Fitting a nanobody to a charged face of an XRE family regulator

A protein surface that mixes charged and nonpolar side chains poses a chemical problem. Covering its nonpolar parts releases water favorably, but covering a charge is costly unless the binder supplies a partner for it. The target here, a putative XRE family transcriptional regulator from Desulfovibrionaceae (possibly a single domain of it), presented such a surface, mostly on helices.

Target sequence: MNDLQTAFGDHLRFLRKAKNMTQEKLAEKSGLSVQYLGDVERGKANPTIAILEKIGSALEVSLVELFDIEDFQAHSDDLRQFVQEYVIRADSESIRRLYGIIRIISS

Starting nanobody sequence: EVQLVESGGGLVQAGGSLRLSCAASGFKSSNTATYWYRQAPGKEREWVAAIFSGGLIYYADSVKGRFTISRDNSKNTVYLQMNSLKPEDTAVYYCNVDEFLGRYDDIDYWGQGTQVTVSS

This is the structural model for those sequences.
Amino acid sequence: MNDLQTAFGDHLRFLRKAKNMTQEKLAEKSGLSVQYLGDVERGKANPTIAILEKIGSALEVSLVELFDIEDFQAHSDDLRQFVQEYVIRADSESIRRLYGIIRIISS
Amino acid sequence: EVQLVESGGGLVQAGGSLRLSCAASGFKSSNTATYWYRQAPGKEREWVAAIFSGGLIYYADSVKGRFTISRDNSKNTVYLQMNSLKPEDTAVYYCNVDEFLGRYDDIDYWGQGTQVTVSS
Repeated sequence: MNDLQTAFGDHLRFLRKAKNMTQEKLAEKSGLSVQYLGDVERGKANPTIAILEKIGSALEVSLVELFDIEDFQAHSDDLRQFVQEYVIRADSESIRRLYGIIRIISS
Repeated sequence: EVQLVESGGGLVQAGGSLRLSCAASGFKSSNTATYWYRQAPGKEREWVAAIFSGGLIYYADSVKGRFTISRDNSKNTVYLQMNSLKPEDTAVYYCNVDEFLGRYDDIDYWGQGTQVTVSS
């Protein structure tokens, strides 16, 4: 239960529950199906940055808060693979956005 | 049948400590998240702390540094150690457990609550 997708899914579930929001409500506000949102929370899906922006907007949290996962260090190999795969597939706009996020968190 | 039994509440003076317990049984999955919530009279219920079976731990800003959440898997029990208690911590504290069963609709369970009263 320690890969990046599982850790992110757990973190997303926490953020949603902290806002007293059901999966159905978050999916509606994000423009996602409930099944897809559930798959993200269960660690079965790889959301794009565009999808993450929709989720963050619906939760009223920043992308920085979406990635503020305290478990990163315990599972670095899984996290590294996730980031590598994202970077390989991402378009130029997505890479620019990712760079901005990294600048914020890596002071 | 899933059961949650909260315990450890009581009356304590400001600056004191209490340890709440949430003993759980009947879950079919080891993939769970346990939350502590509290509700003071006339206020909305607010989350306080959370611990996920995968190891993630969260605290509300108002309790950070004073409260510690932990899990004893051998007893299937989650604890909330509350130190440096303040009168504003007075509330009914509830245990809430999400059970992840691999379906899109999560199942959660609530305890009945335990009263914590902090006198000045």

All structures and binding effects described here were predicted by computation, and none was measured in a laboratory. Residues are numbered sequentially along each chain, without an antibody numbering scheme.

In the starting model, the nanobody's CDR2 loop and nearby framework lay against target Asp10, His11 and Phe14, while aspartates in CDR3 met target Arg13, Arg16 and Lys17. Each step made one substitution in the reference, meaning the best nanobody so far, and only improvements were carried forward.

Step 1, Tyr58→Gln in CDR2, made the modelled interaction much weaker. The tyrosine had hydrogen-bonded to target His11 and rested against both His11 and Phe14. Glutamine can form hydrogen bonds but has no aromatic face, which may explain the loss, although the variant could not be placed reliably on the target.

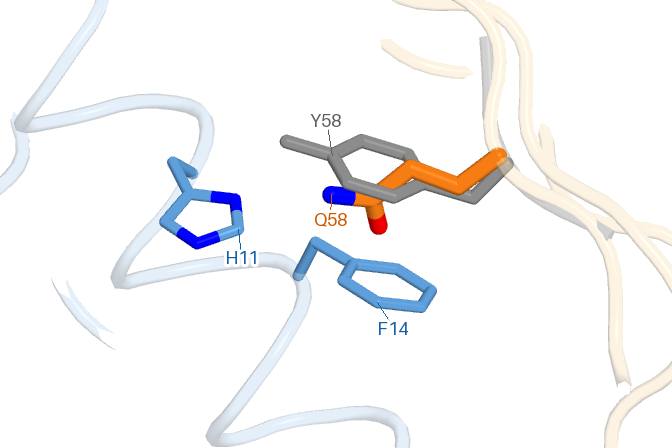
Tyr58→Gln laid onto the earlier design's pose, with the old side chain gray, the new one orange, and target His11 and Phe14 blue. The close-ups each come from a single predicted structure, whose polar contacts are dashed; a bond that most other predictions lack is treated as absent in the text.

In step 2, the neighboring Ile57→Glu weakened the modelled interaction. The isoleucine had only grazed target Glu70, and the variant had no dependable pose. Repulsion between the glutamates is possible, but so faint a contact does not settle the cause.

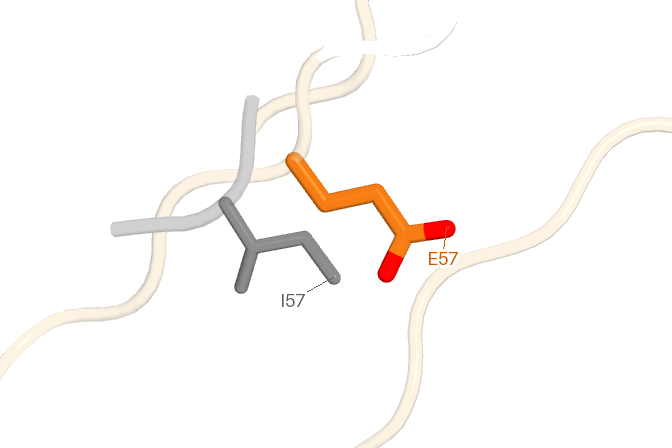
Ile57→Glu, with no target residue close enough to be drawn.

Leu56→Ile, also in CDR2, left the modelled interaction about the same in step 3. Leucine had touched target Ala7, Asp10, His11 and Ile69, whereas isoleucine touched Ala7 and Asp71. A similarly sized aliphatic group seemed acceptable despite the change of partners, but leucine stayed.

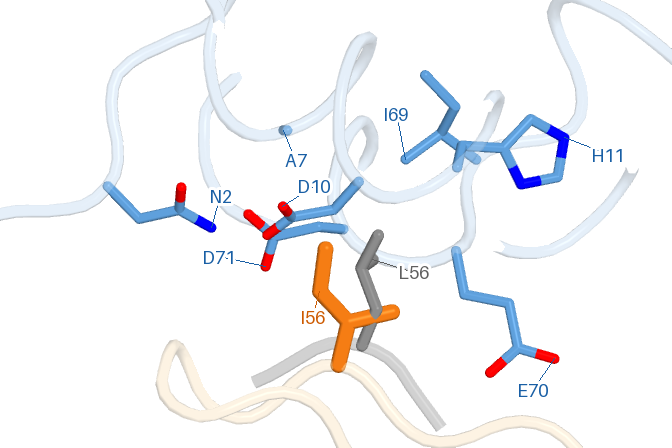
Leu56→Ile among target Ala7, Asp10, His11, Ile69 and Asp71.

Step 4 tried Asn96→Asp in CDR3, and the modelled interaction hardly changed. A hydrogen bond to target Lys17 became a salt bridge, while packing was lost between nanobody Trp47 and target Ala18 and between nanobody Asp98 and that lysine. With nanobody Asp98 and Asp108 already paired to the lysine, another acid may have had little to add.

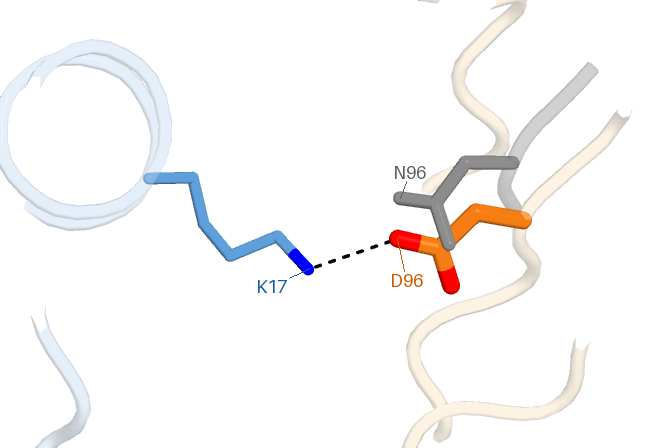
Asn96→Asp beside target Lys17.

With Asp106→His in step 5, the modelled interaction got weaker. This CDR3 aspartate had formed salt bridges with target Arg13 and Arg16 and a hydrogen bond with target Gln23, despite lying near target Glu41. The variant's placement was uncertain, but a mostly neutral histidine would be expected to forfeit the attraction to the arginines.

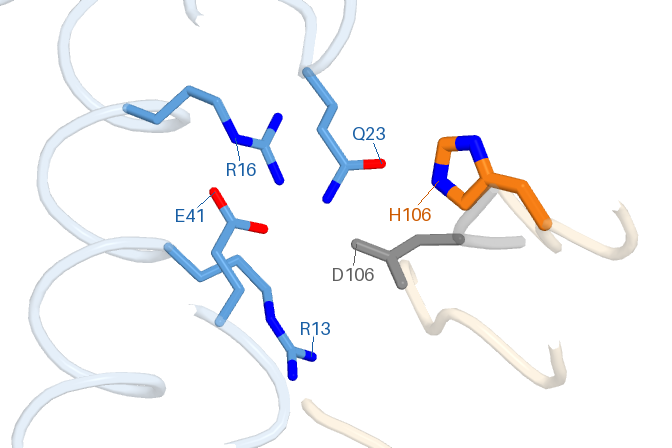
Asp106→His with target Arg13, Arg16, Gln23 and Glu41.

Step 6, Tyr58→Asn, gave a weaker modelled interaction. No trustworthy pose emerged. The short amide probably could not reproduce the way tyrosine both hydrogen-bonded to target His11 and covered target Phe14.

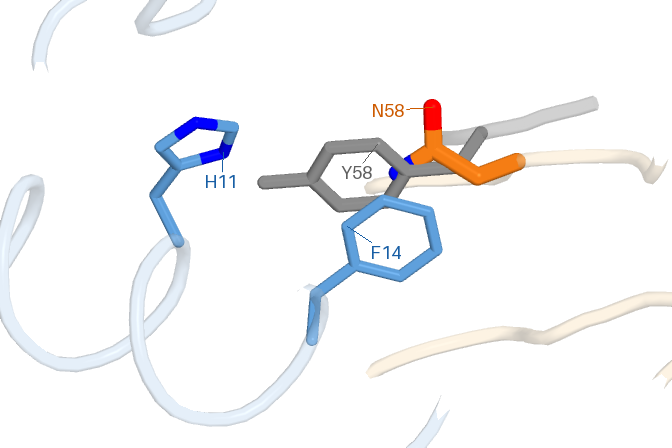
Tyr58→Asn beside target His11 and Phe14.

Leu56→Phe weakened the modelled interaction in step 7. Phenylalanine is hydrophobic like leucine, but its rigid ring may have fitted poorly where leucine lay between target Ala7 and Ile69. The variant's pose was too uncertain to confirm this.

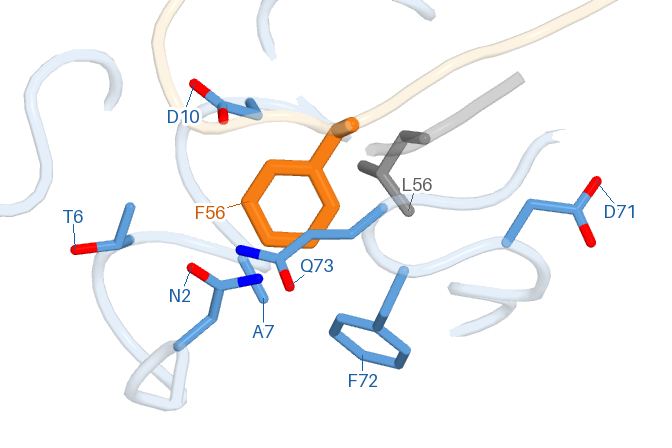
Leu56→Phe near target Ala7, Asp10, Asp71 and Phe72.

Step 8 introduced Asn31→Tyr in CDR1, with no appreciable effect on the modelled interaction. Asparagine had made no lasting contact, while tyrosine leaned on target Asp10 and hydrogen-bonded to it. The new bond may merely have replaced one that the carboxylate would otherwise make with water.

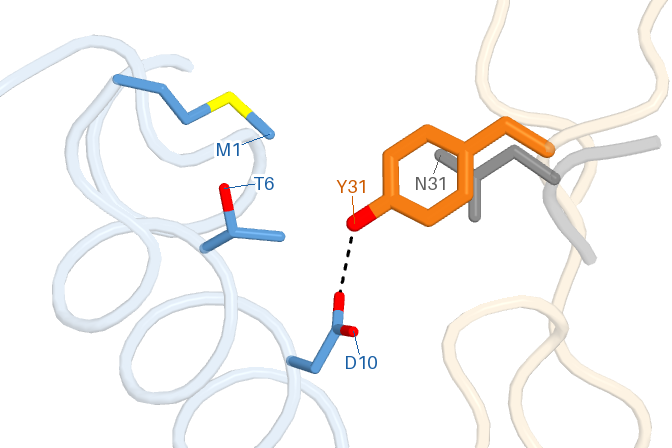
Asn31→Tyr with target Met1, Thr6 and Asp10.

After Phe100→Arg in step 9, the modelled interaction was essentially unchanged. Both side chains at this CDR3 position lay against target Arg13. Arginine added a salt bridge to target Asp10 and a hydrogen bond to the backbone of target Glu41, but brought a like charge close to Arg13. Nanobody Asp98 also gained a salt bridge to target Arg13, while nanobody Asp106 lost its hydrogen bond to target Gln23. Gains and costs apparently cancelled, and the starting design remained the reference.

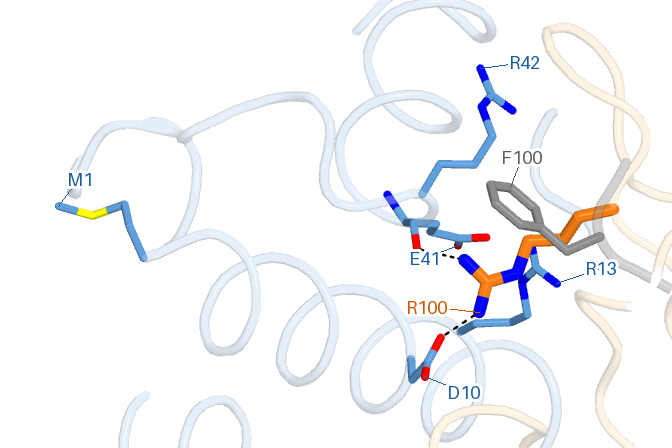
Phe100→Arg among target Asp10, Arg13, Glu41 and Arg42.

Step 10, Asp105→Pro in CDR3, made the modelled interaction stronger and gave a new reference. Either residue only brushed target Gln23, so direct contact did not explain the gain. Elsewhere, nanobody Asp98 gained packing and a salt bridge with target Arg13, and the backbone of framework Arg45 hydrogen-bonded to target Asn20. Proline restricts backbone motion and may have held the loop in a useful shape.

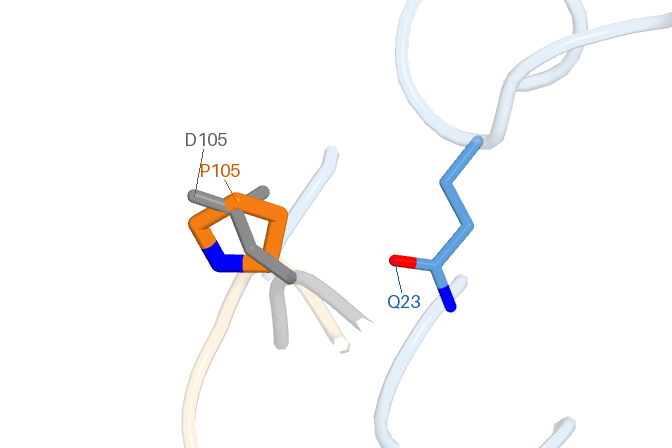
Asp105→Pro beside target Gln23.

In step 11, Tyr35→Phe in CDR1 strengthened the modelled interaction and joined Pro105 in the reference. Tyrosine had rested on target Lys17, and phenylalanine kept that contact while also meeting target Phe14. Removing the hydroxyl probably let the ring settle against these neighbors without burying an unpartnered polar group.

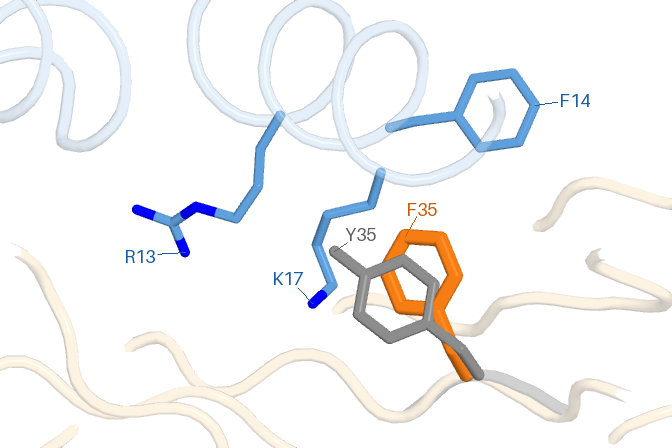
Tyr35→Phe with target Arg13, Phe14 and Lys17.

Tyr58→Leu made the modelled interaction far weaker in step 12. Leucine still touched target Phe14 and reached target Glu70, but both the hydrogen bond and the packing with target His11 disappeared. Nanobody Leu56 also lost target Ile69, and a new hydrogen bond from nanobody Arg45 to target Asn20 did not compensate. Together with the amide variants, this suggested that neither polarity nor hydrophobicity alone could replace tyrosine.

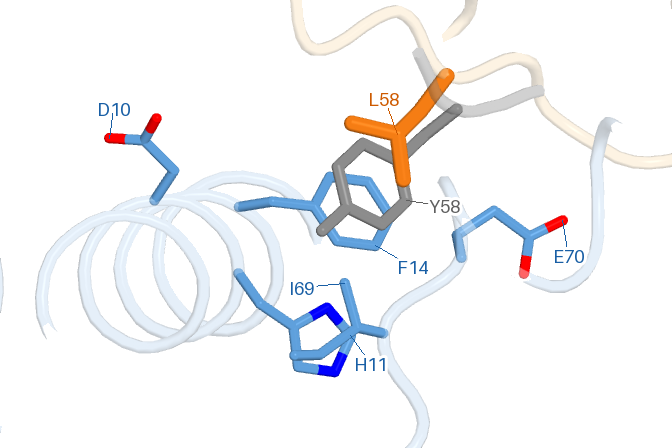
Tyr58→Leu among target His11, Phe14, Ile69 and Glu70.

Step 13 repeated Leu56→Phe on the updated reference, and the modelled interaction became much weaker. The ring kept contact with target Ala7, Asp10 and Asp71, but exchanged the target's nonpolar Ile69 and Phe72 for its polar Asn2, plausibly a poor trade. Nanobody Phe100 also came away from target Arg42, although nanobody Arg45 gained a hydrogen bond to target Asn20.

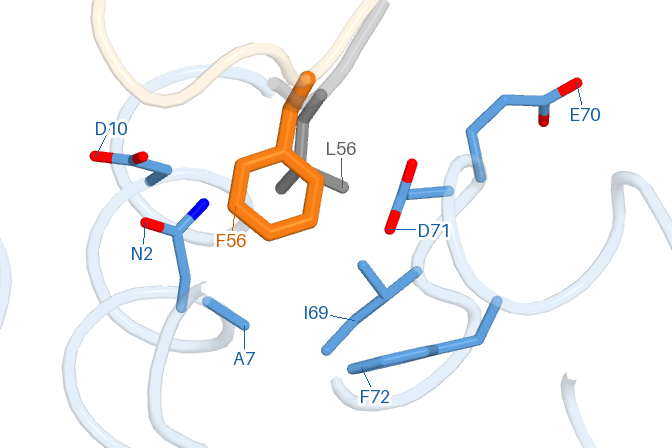
Leu56→Phe with target Asn2, Ala7, Asp10, Ile69, Asp71 and Phe72.

With Tyr104→Met in step 14, the modelled interaction weakened. The CDR3 tyrosine had lain against target Gln35, whereas methionine only skimmed target Gln35 and Arg42. A narrow, flexible chain probably covered this polar surface less well than a broad ring.

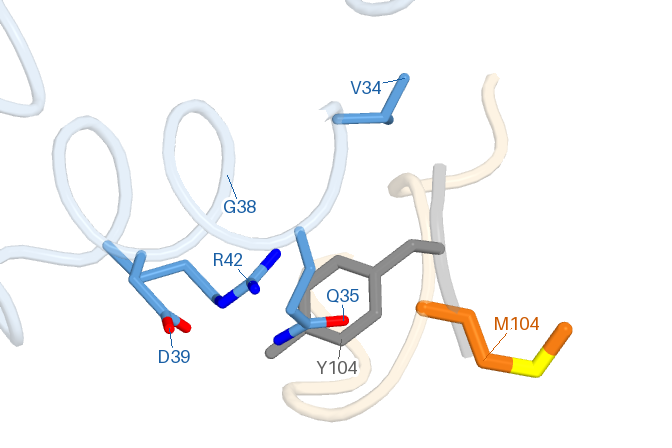
Tyr104→Met near target Val34, Gln35, Gly38, Asp39 and Arg42.

Step 15, Thr32→Asp in CDR1, produced a stronger modelled interaction and was carried forward. Threonine had lacked a steady partner, while aspartate formed salt bridges with target Arg13 and Arg42. Nanobody Tyr104 also settled against target Gly38 and Asp39, hydrogen-bonding to the glycine's backbone. These gains apparently outweighed the like charge of nearby target Asp10 and the loss of contacts from nanobody Phe52 and Asp106 to target Arg13.

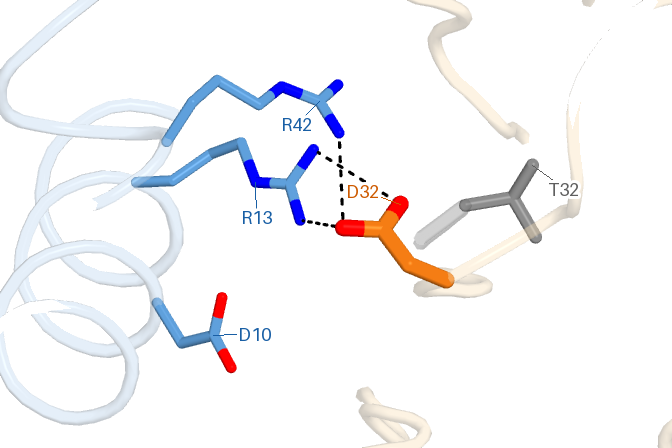
Thr32→Asp with target Asp10, Arg13 and Arg42.

In step 16, Asp106→Leu weakened the modelled interaction greatly. Leucine preserved the packing and backbone hydrogen bond with target Gln23, but lost the side-chain hydrogen bond to it and the salt bridge, by now with target Arg42. Nanobody Asp32, Asp98 and Tyr104 lost polar contacts too, although nanobody Phe52 and Phe100 gained packing against target Arg13. As with histidine, the missing carboxylate was the likely cause.

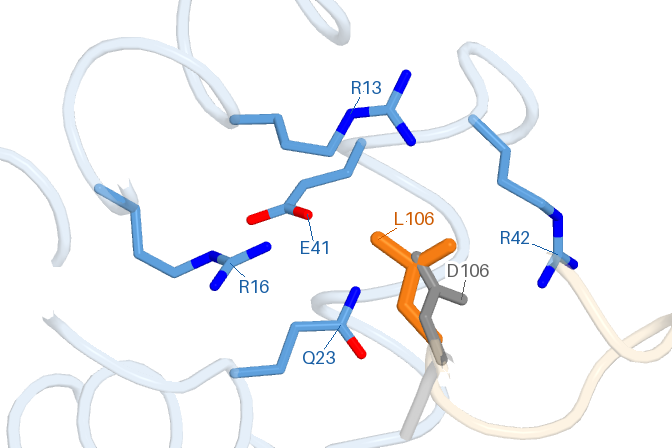
Asp106→Leu among target Arg13, Arg16, Gln23, Glu41 and Arg42.

Gly55→Leu in CDR2 left the modelled interaction much as it was in step 17. Neither residue made steady contact with the target, so the added hydrophobic surface seemingly had nothing to cover.

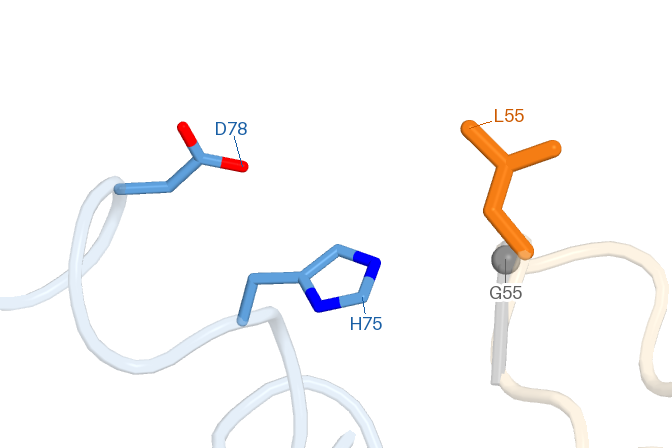
Gly55→Leu with target His75 and Asp78.

Step 18 tried Pro105→Gln, and the modelled interaction got far weaker. Proline had come to rest against target Glu24 and Val34, whereas glutamine touched target Gln23 and Val34. Nanobody Tyr104 lost its packing with target Val34 and its bond to the backbone of target Gly38. Nanobody Asp98 lost a salt bridge to target Arg16, though nanobody Asp106 regained one to target Arg13. These spreading changes supported the idea that proline organized the loop.

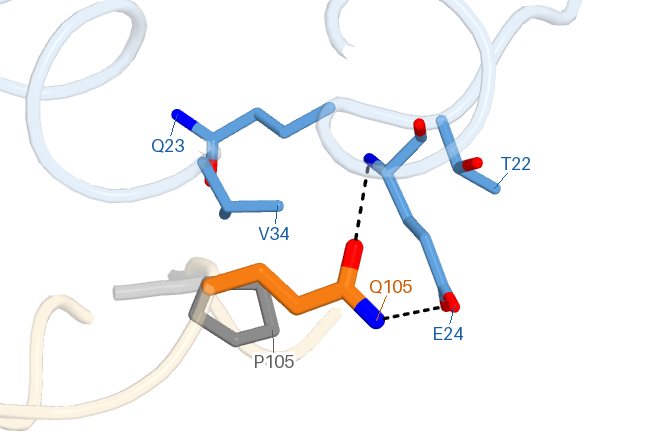
Pro105→Gln near target Thr22, Gln23, Glu24 and Val34.

The best design overall was the reference from step 15, carrying Thr32→Asp/Tyr35→Phe/Asp105→Pro. Its modelled interaction was much stronger than that of the starting nanobody, and its interface was predicted with confidence.

Final nanobody sequence: EVQLVESGGGLVQAGGSLRLSCAASGFKSSNDATFWYRQAPGKEREWVAAIFSGGLIYYADSVKGRFTISRDNSKNTVYLQMNSLKPEDTAVYYCNVDEFLGRYPDIDYWGQGTQVTVSS

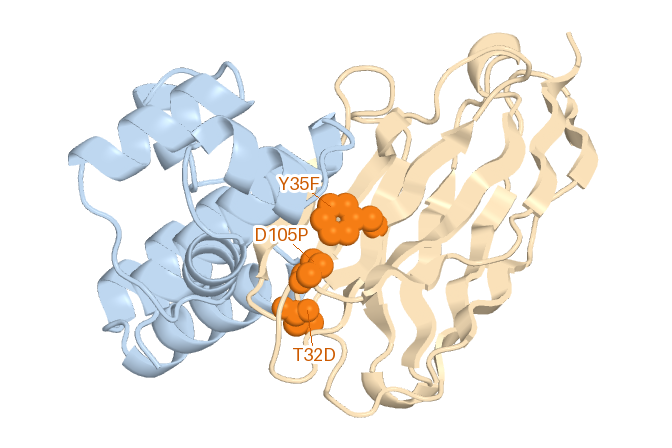
The whole final complex, with the target pale blue, the nanobody pale orange and the side chains that differ from the start as orange spheres.

For this target, the predictions favored a binder that met the basic patch of Arg13, Arg16, Lys17 and Arg42 with well-placed acids, here nanobody Asp32, Asp98, Asp106 and Asp108. Beside them, the nanobody's aromatic Phe35, Trp47, Phe52 and Tyr58 surrounded target Phe14. Of these positions, only 32, 35, 58 and 106 were tested. The preferred ring had no hydroxyl at 35, whereas tyrosine at 58 supplied a hydrogen bond to target His11. The predictions also favored a medium aliphatic side chain at nanobody position 56, tyrosine at 104 along the target helix bearing Gly38, and proline at 105.

The changes to avoid in the nanobody, by the same predictions, were losing the ring at 58 or 104, the charge at 106 or the proline at 105, and placing phenylalanine at 56 or glutamate at 57. New polar contacts at 31, 96 and 100 brought no predicted gain, so an added bond was best judged together with what it displaced.